Engineer: Which surface does the binder cover on HypA, the hydrogenase maturation factor from Blastopirellula?

Target: MHERSLAQALLNQIAEIANAHPASKVVVIRISIGLFSGVEPELFRMALETMVPDSPYHDAKIEMGVVEIEAHCPQCDHRFPVKAFSFTCPRCGGQDTSVVQGEDLVLESLVLEEEASCPTTT

Starting binder: QPKHLSKKEREAQRKNYLRHMRRLELLKQAMDNFSLEKGPVTVVPVSEKGGRRRYEVILTLWKPKFNIDENQ

A model of the two together, with the target as the first chain:
């Protein structure tokens, strides 16, 4: 399943960051999924939910946001939400529009947690 | 009024719809043929409570890049 390959690549990216912070534990994983990314958000969520329990990040909270589709009409310089896959500019009726938001799956951030030391004594 | 579009206008609308849906299909096909982009990493504090410190590692452009000519 394609979503599983992307989910594994995401986990590998998380591991790269976690390995750079060995005294810390990953406690939140923040992801965004565009509706025009080719990735089905529910399928990707299911893939992660299957894979995360067997990973070092099984205790982390997964925060997954869905990014709506927006397009741009160069004819009237109008940016608009794409509803029901209607790519027609609602202002001028132009058909030469391009998607400018919602095309990506993104690892946005990680929240890490560590034991606090006494930083003021240094 | 239920429809204001001529036959030619409906054909143009359908052609545009199919163009974008073909692009989505190309993205789905490229899902197994991607490279991973990695931009800057920014670390910011979040909280310090009960002897524990949290910080956020913000990742810029950490995303798959699919090989589609129209995106280059």
């Amino acid at each position: 399943m394609h979503e599983r390959s992307l989910a594994q690549a995401l986990l590998n990216q998380i591991a790269e960051i976690a390995n750079a912070h060995p005294a810390s534990k990953v406690v939140v994983i923040r992801i965004s999924i565009g509706l025009f990314s080719g990735v089905e958000p529910e399928l990707f969520r299911m893939a992660l939910e299957t894979m995360v329990p067997d990973s070092p990040y099984h205790d982390a909270k997964i925060e997954m946001g869905v990014v709506e589709i927006e397009a741009h009409c160069p004819q009237c310089d109008h940016r608009f939400p794409v509803k029901a896959f209607s790519f027609t500019c609602p202002r001028c009726g132009g058909q030469d529009t391009s998607v400018v938001q919602g095309e990506d799956l993104v690892l946005e951030s990680l929240v890490l947690e560590e034991e606090a030391s006494c930083p003021t004594t240094t | 009024q239920p429809k204001h579009l001529s036959k030619k206008e409906r054909e143009a609308q359908r052609k545009n719809y199919l163009r974008h849906m073909r692009r989505l299909e190309l993205l789905k096909q490229a899902m197994d043929n991607f490279s991973l982009e990695k931009g800057p990493v920014t670390v910011v504090p979040v909280s310090e409570k009960g002897g524990r410190r949290r910080y956020e590692v913000i990742l810029t452009l950490w995303k798959p890049k699919f090989n589609i000519d129209e995106n280059q």

Analyst: It covers the target's first helix, a neighbouring strand and several loops. All structures and binding effects here are computed predictions, not experimental measurements.

Engineer: What does R19K/M31L do to the starting binder?

Analyst: Binder R19 hydrogen-bonds to the backbone of target T97, and M31 packs against target H2, L6 and V39. The variant is a large predicted loss. It has no reliable pose, so contacts cannot explain why.

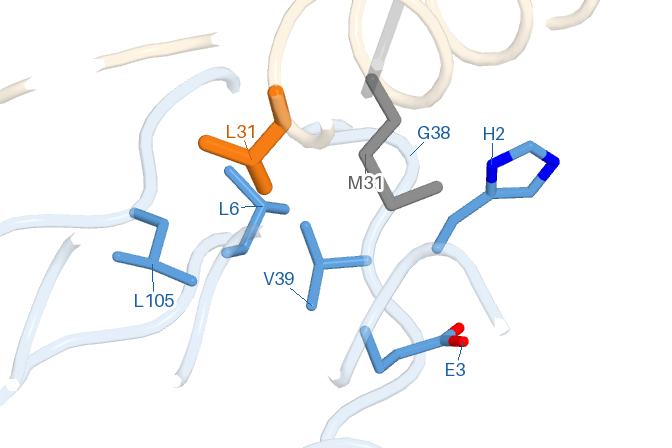
M31L, overlaid on the earlier pose near target H2, L6 and V39, with the old side chain gray, the new one orange and target residues blue. Here and below, any dashes link polar atoms that lie close in one sampled model; the text goes by what most predictions agree on, which may be fewer bonds.

Engineer: And V57S/L59Y?

Analyst: Both binder strand residues touch target I17 and pair with the target's backbone. A predicted loss follows. Serine gives up packing on target I17 and L112, while tyrosine loses the backbone bond to target E108, suggesting a poorer fit between the strands.

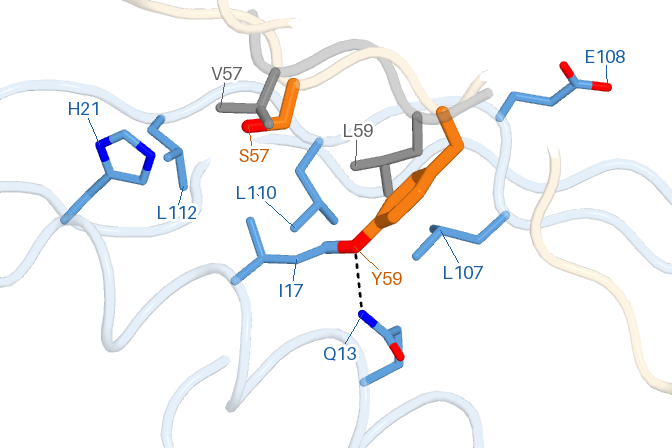
V57S/L59Y beside target I17, E108 and L112.

Engineer: What about R19F/P64A?

Analyst: R19 bonds to target T97, and P64 rests on target L6 and L105. Predicted binding is about unchanged. Phenylalanine finds no steady partner, but alanine, with the amide hydrogen proline lacks, bonds to target L105's backbone, perhaps compensating.

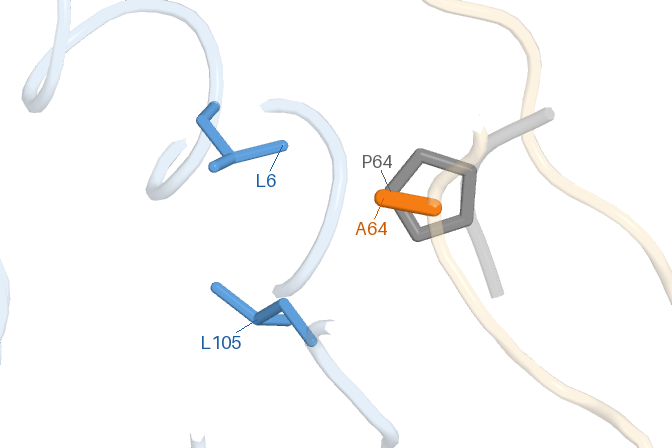
P64A beside target L6 and L105.

Engineer: L27Y/K63H?

Analyst: Helix residue L27 grazes target F36 and S37, while K63 forms a salt bridge with target D104. The predicted loss is large. No dependable pose emerges, though mostly neutral histidine would probably weaken that bridge.

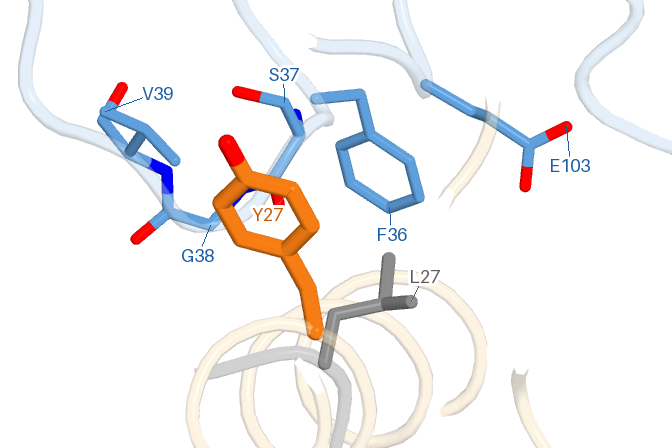
L27Y, overlaid on the earlier pose near target F36, S37 and E103.

Engineer: How does V43A/K63E fare?

Analyst: V43 only brushes target H21, and K63 pairs with target D104. This brings a large predicted loss. The pose is uncertain, but glutamate could repel the aspartate that lysine attracts.

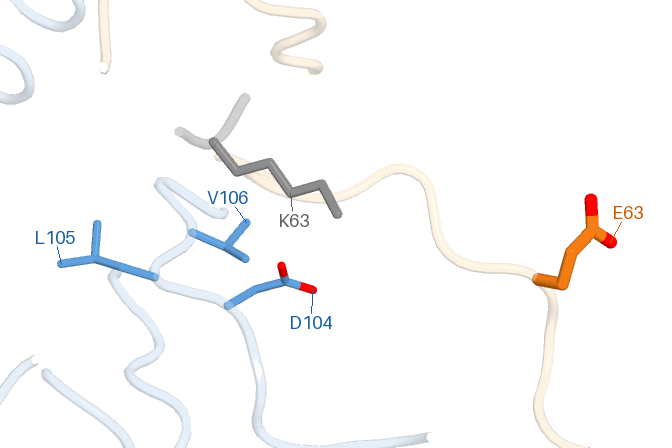
K63E, overlaid on the earlier pose near target D104 and V106.

Engineer: What happens with L24Y/P64V?

Analyst: Helix residue L24 lies against target F36, and P64 against target L6 and L105. A predicted gain makes this the running best. Tyrosine reaches target G38 as well as F36, and valine both packs against target L105 and bonds to its backbone. Either replacement may be responsible.

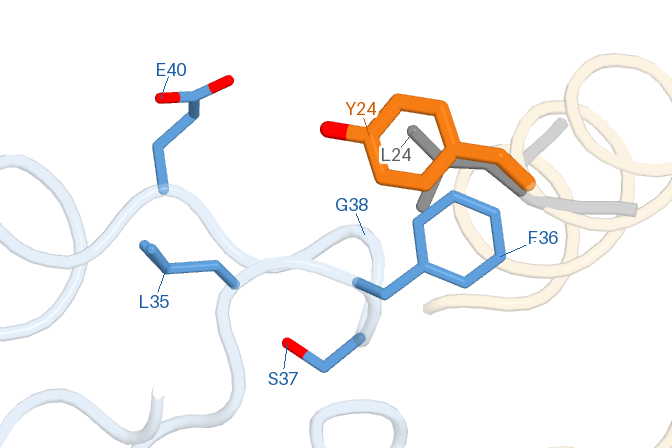
L24Y beside target F36 and G38.

Engineer: Building on that, A12M/R54D?

Analyst: A12 touches target Q95, while R54 lies along target V27 and V111 and bridges to E113. The result is a predicted loss. Methionine keeps the same partner, but aspartate sheds the valine contacts and puts negative charge beside target E113, the likelier cause.

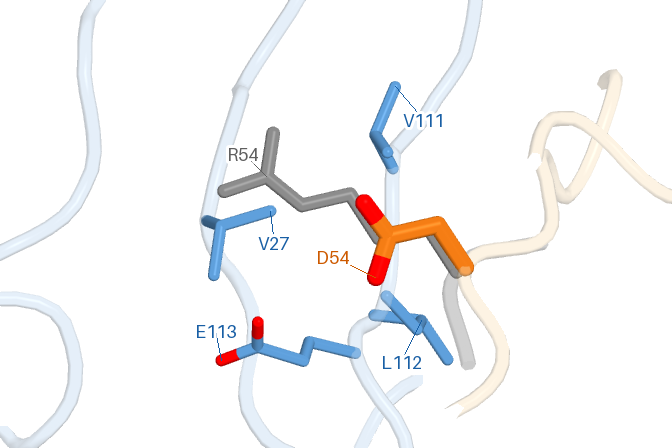
R54D beside target V27, V111 and E113.

Engineer: N16T/D32S?

Analyst: N16 hydrogen-bonds to target F87, Q95 and T97. D32 touches target H2 and bonds to S5. The prediction hardly moves. Threonine still bonds to target Q95 and packs against F87, and serine still touches target H2, which apparently suffices.

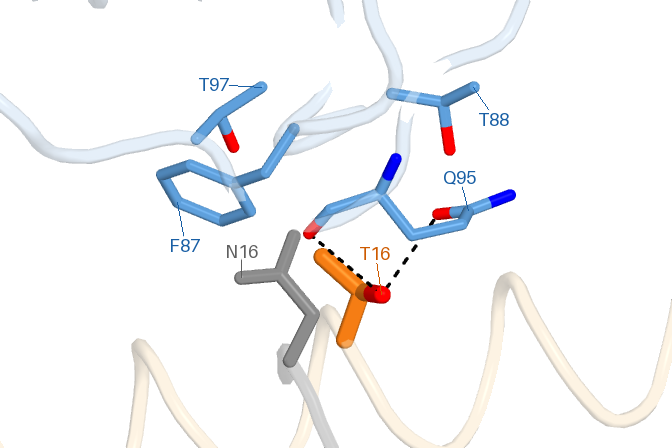
N16T beside target F87, Q95 and T97.

Engineer: And the charge reversals R53E/E56K?

Analyst: R53 forms backbone and salt-bridge links with target E114. E56 bridges to target R30 and bonds to S109. Together the replacements give a large predicted loss. Both new residues make only glancing contact, plausibly because each now matches its former partner's charge.

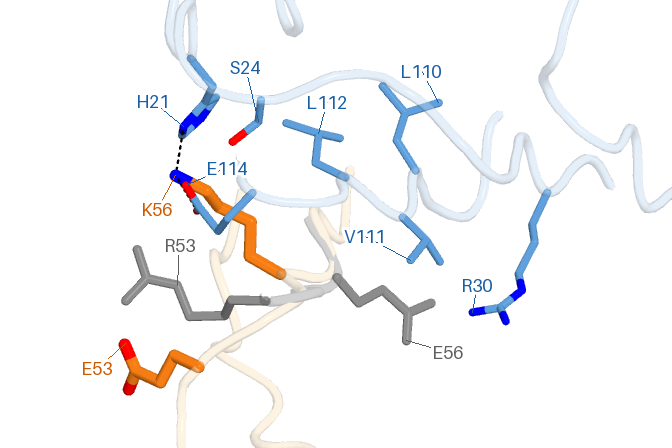
R53E/E56K near target R30, V111 and E114.

Engineer: What of F34Y/R53S?

Analyst: F34 covers target S5, L6 and A9, and R53 pairs with target E114. No real change is predicted. Tyrosine still covers target L6 and A9, and serine keeps the backbone bond to target E114, so that salt bridge seems dispensable.

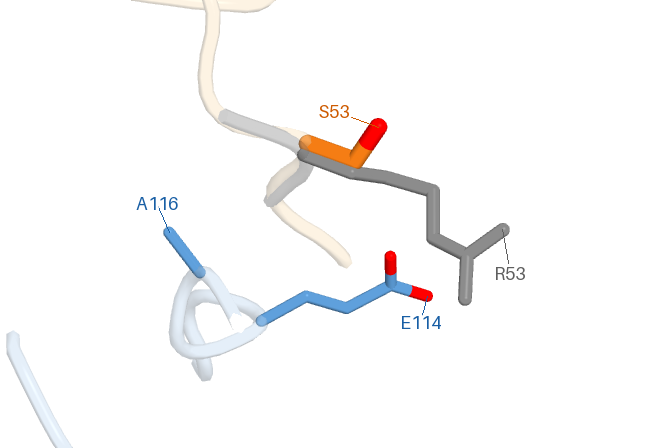
R53S beside target E114 and A116.

Engineer: Y24Q/L59V?

Analyst: Y24 spans target F36 and G38, while L59 nestles against target I17 and L107 through S109. A large loss is predicted. Glutamine no longer reaches target G38, and valine misses target S109. Reduced packing may contribute, though these small changes hardly explain the size.

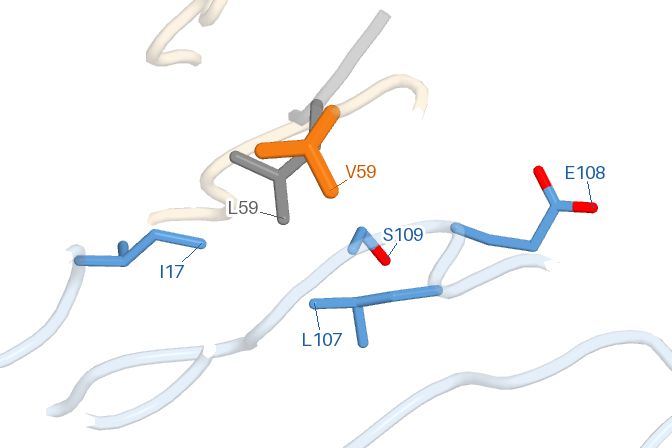
L59V beside target I17, L107, E108 and S109.

Engineer: How about L27N/D32Q?

Analyst: L27 now packs against target E103, and D32 contacts target H2 and S5. The variant shows a predicted loss. Glutamine trades the bond to target S5 for one to H2, while asparagine makes little contact, suggesting that leucine's nonpolar bulk is useful.

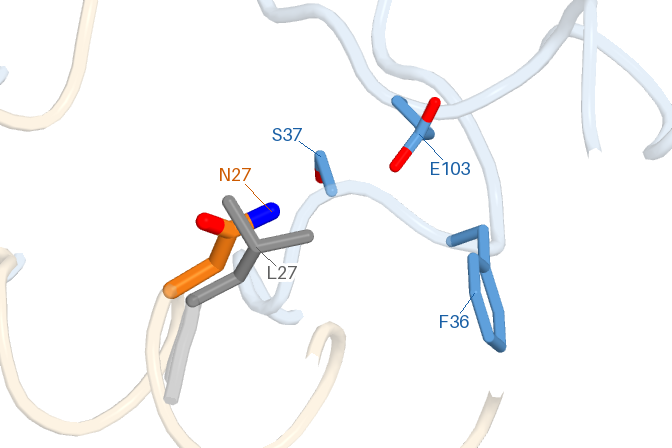
L27N near target F36, S37 and E103.

Engineer: R23L/F66I?

Analyst: Helix residue R23 bridges to target E103, and strand residue F66 sits on target L6 and V39. This is a large predicted loss. Leucine cannot form the bridge, and isoleucine only skims the hydrophobic patch, so both could contribute.

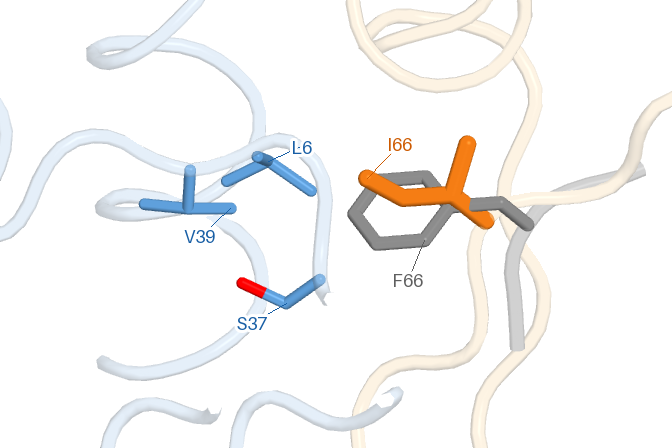
F66I near target L6, S37 and V39.

Engineer: What does Q13N/K28G do?

Analyst: Binder Q13 bonds to target T88 and touches Q95, while K28 lies against target G38. The pair yields a predicted loss. Asparagine keeps the bond but misses target Q95. Glycine gives up most of its contact and may also loosen the binder's helix.

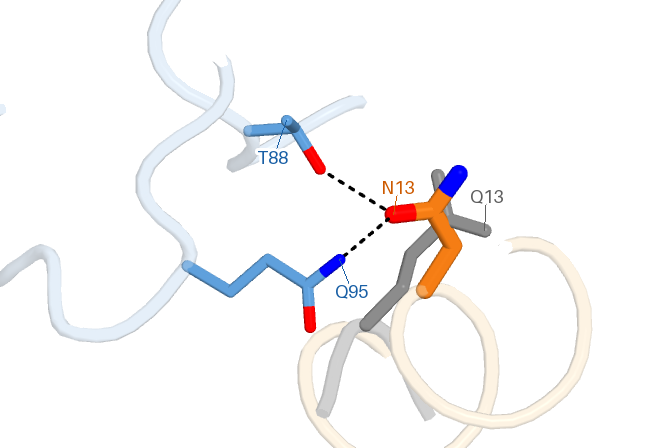
Q13N beside target T88 and Q95.

Engineer: V41Y/R52I?

Analyst: V41 scarcely reaches target I17. R52 bridges to target E113 but sits near positively charged K25 on the target. The pair earns a predicted gain and becomes the running best. Tyrosine packs against target I17, and isoleucine against target E113 and E115. Added packing and relief from repulsion may outweigh the missing bridge.

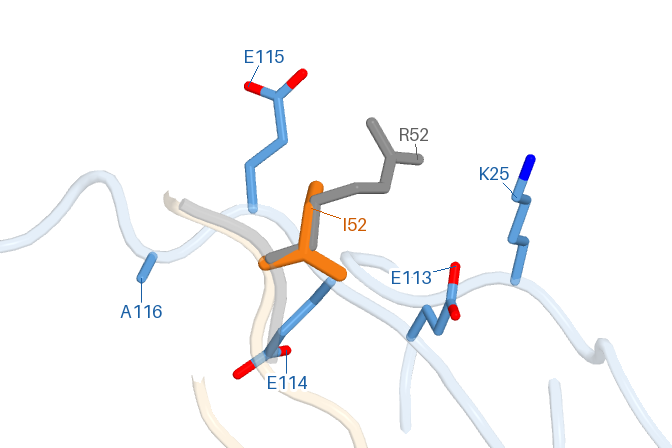
R52I near target K25, E113 and E115.

Engineer: From there, T42E/V57G?

Analyst: T42 has no steady partner, whereas V57 packs against target I17 and L112. The outcome is a large predicted loss. Glutamate also finds no partner. Glycine keeps the backbone bond to target L110 but, like serine earlier, loses the packing, which probably matters.

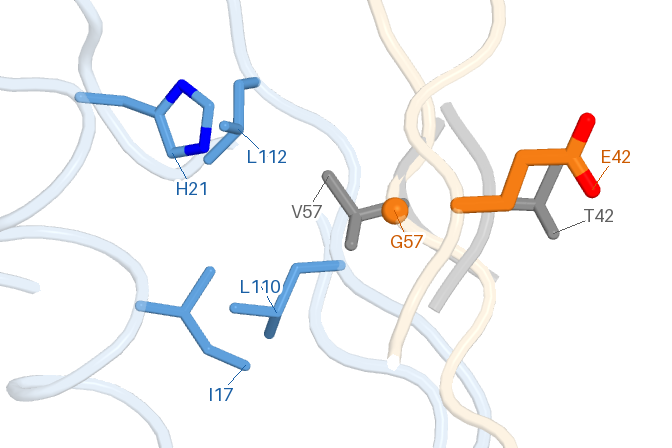
T42E/V57G, with target I17, L110 and L112.

Engineer: And M31L/V57P?

Analyst: M31 touches target H2 and L6, and V57 pairs with target L110's backbone. The predictions show a large loss, with no trustworthy pose. Proline could disrupt strand pairing, but M31L also appears in an earlier variant without a reliable pose, so neither is cleared.

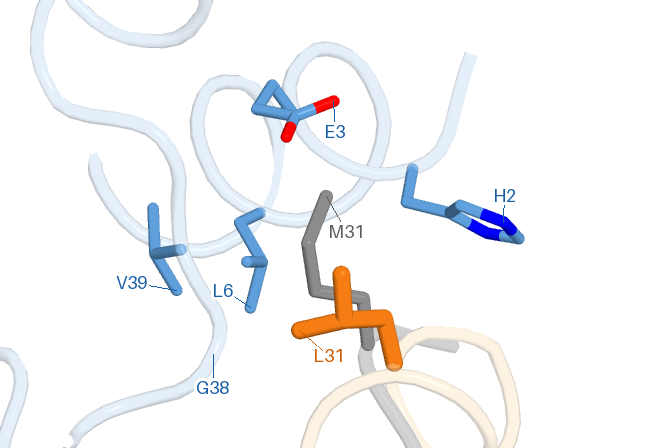
M31L near target H2, L6 and V39.

Engineer: What about M31Q/K63R?

Analyst: M31 rests on target H2 and L6, and K63 bridges to target D104. This is a predicted gain and the new running best. Glutamine touches only target H2, and arginine preserves the bridge. The contacts do not explain the improvement.

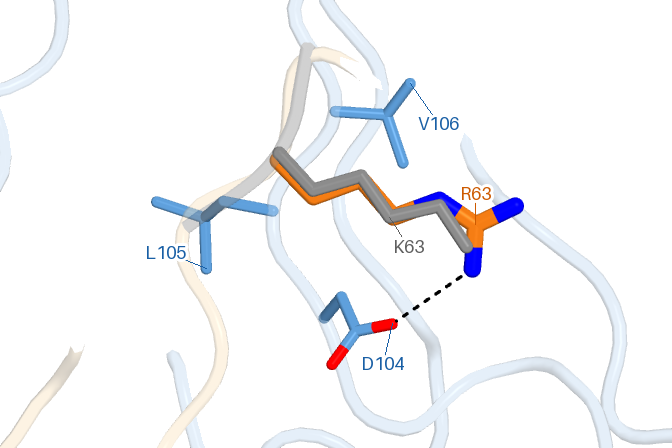
K63R beside target D104, L105 and V106.

Engineer: Which design comes out best overall?

Analyst: The one carrying L24Y/M31Q/V41Y/R52I/K63R/P64V, a large predicted gain over the start, with a confidently modelled interface.

Final binder: QPKHLSKKEREAQRKNYLRHMRRYELLKQAQDNFSLEKGPYTVVPVSEKGGIRRYEVILTLWRVKFNIDENQ

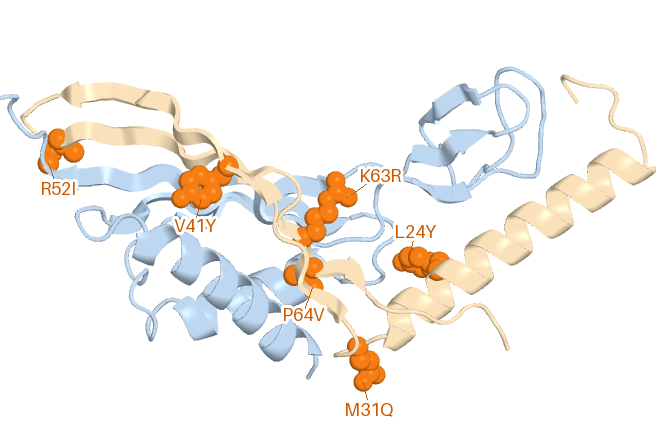
The final complex, with the target pale blue, the binder pale orange and the changed side chains as orange spheres.

Engineer: So what does this target want from a binder?

Analyst: The predictions favor backbone pairing along target L105 to E114, through binder positions 53, 55, 57, 59, 62 and 64. They favor hydrophobic side chains around target I17, namely Y41, V57 and L59, with F66 on target L6 and V39, and Y24 and L27 by target F36. Charges are best kept complementary: binder R23, R54 and R63 face target E103, E113 and D104, and binder E56 faces target R30.

Positions 16, 19 and 53 tolerate some change, and 52 can be nonpolar. Since replacements come in pairs, individual effects remain inferences, but the predictions argue against reversing paired charges, placing serine, glycine or proline at 57, departing from leucine at 59, or introducing it at 31.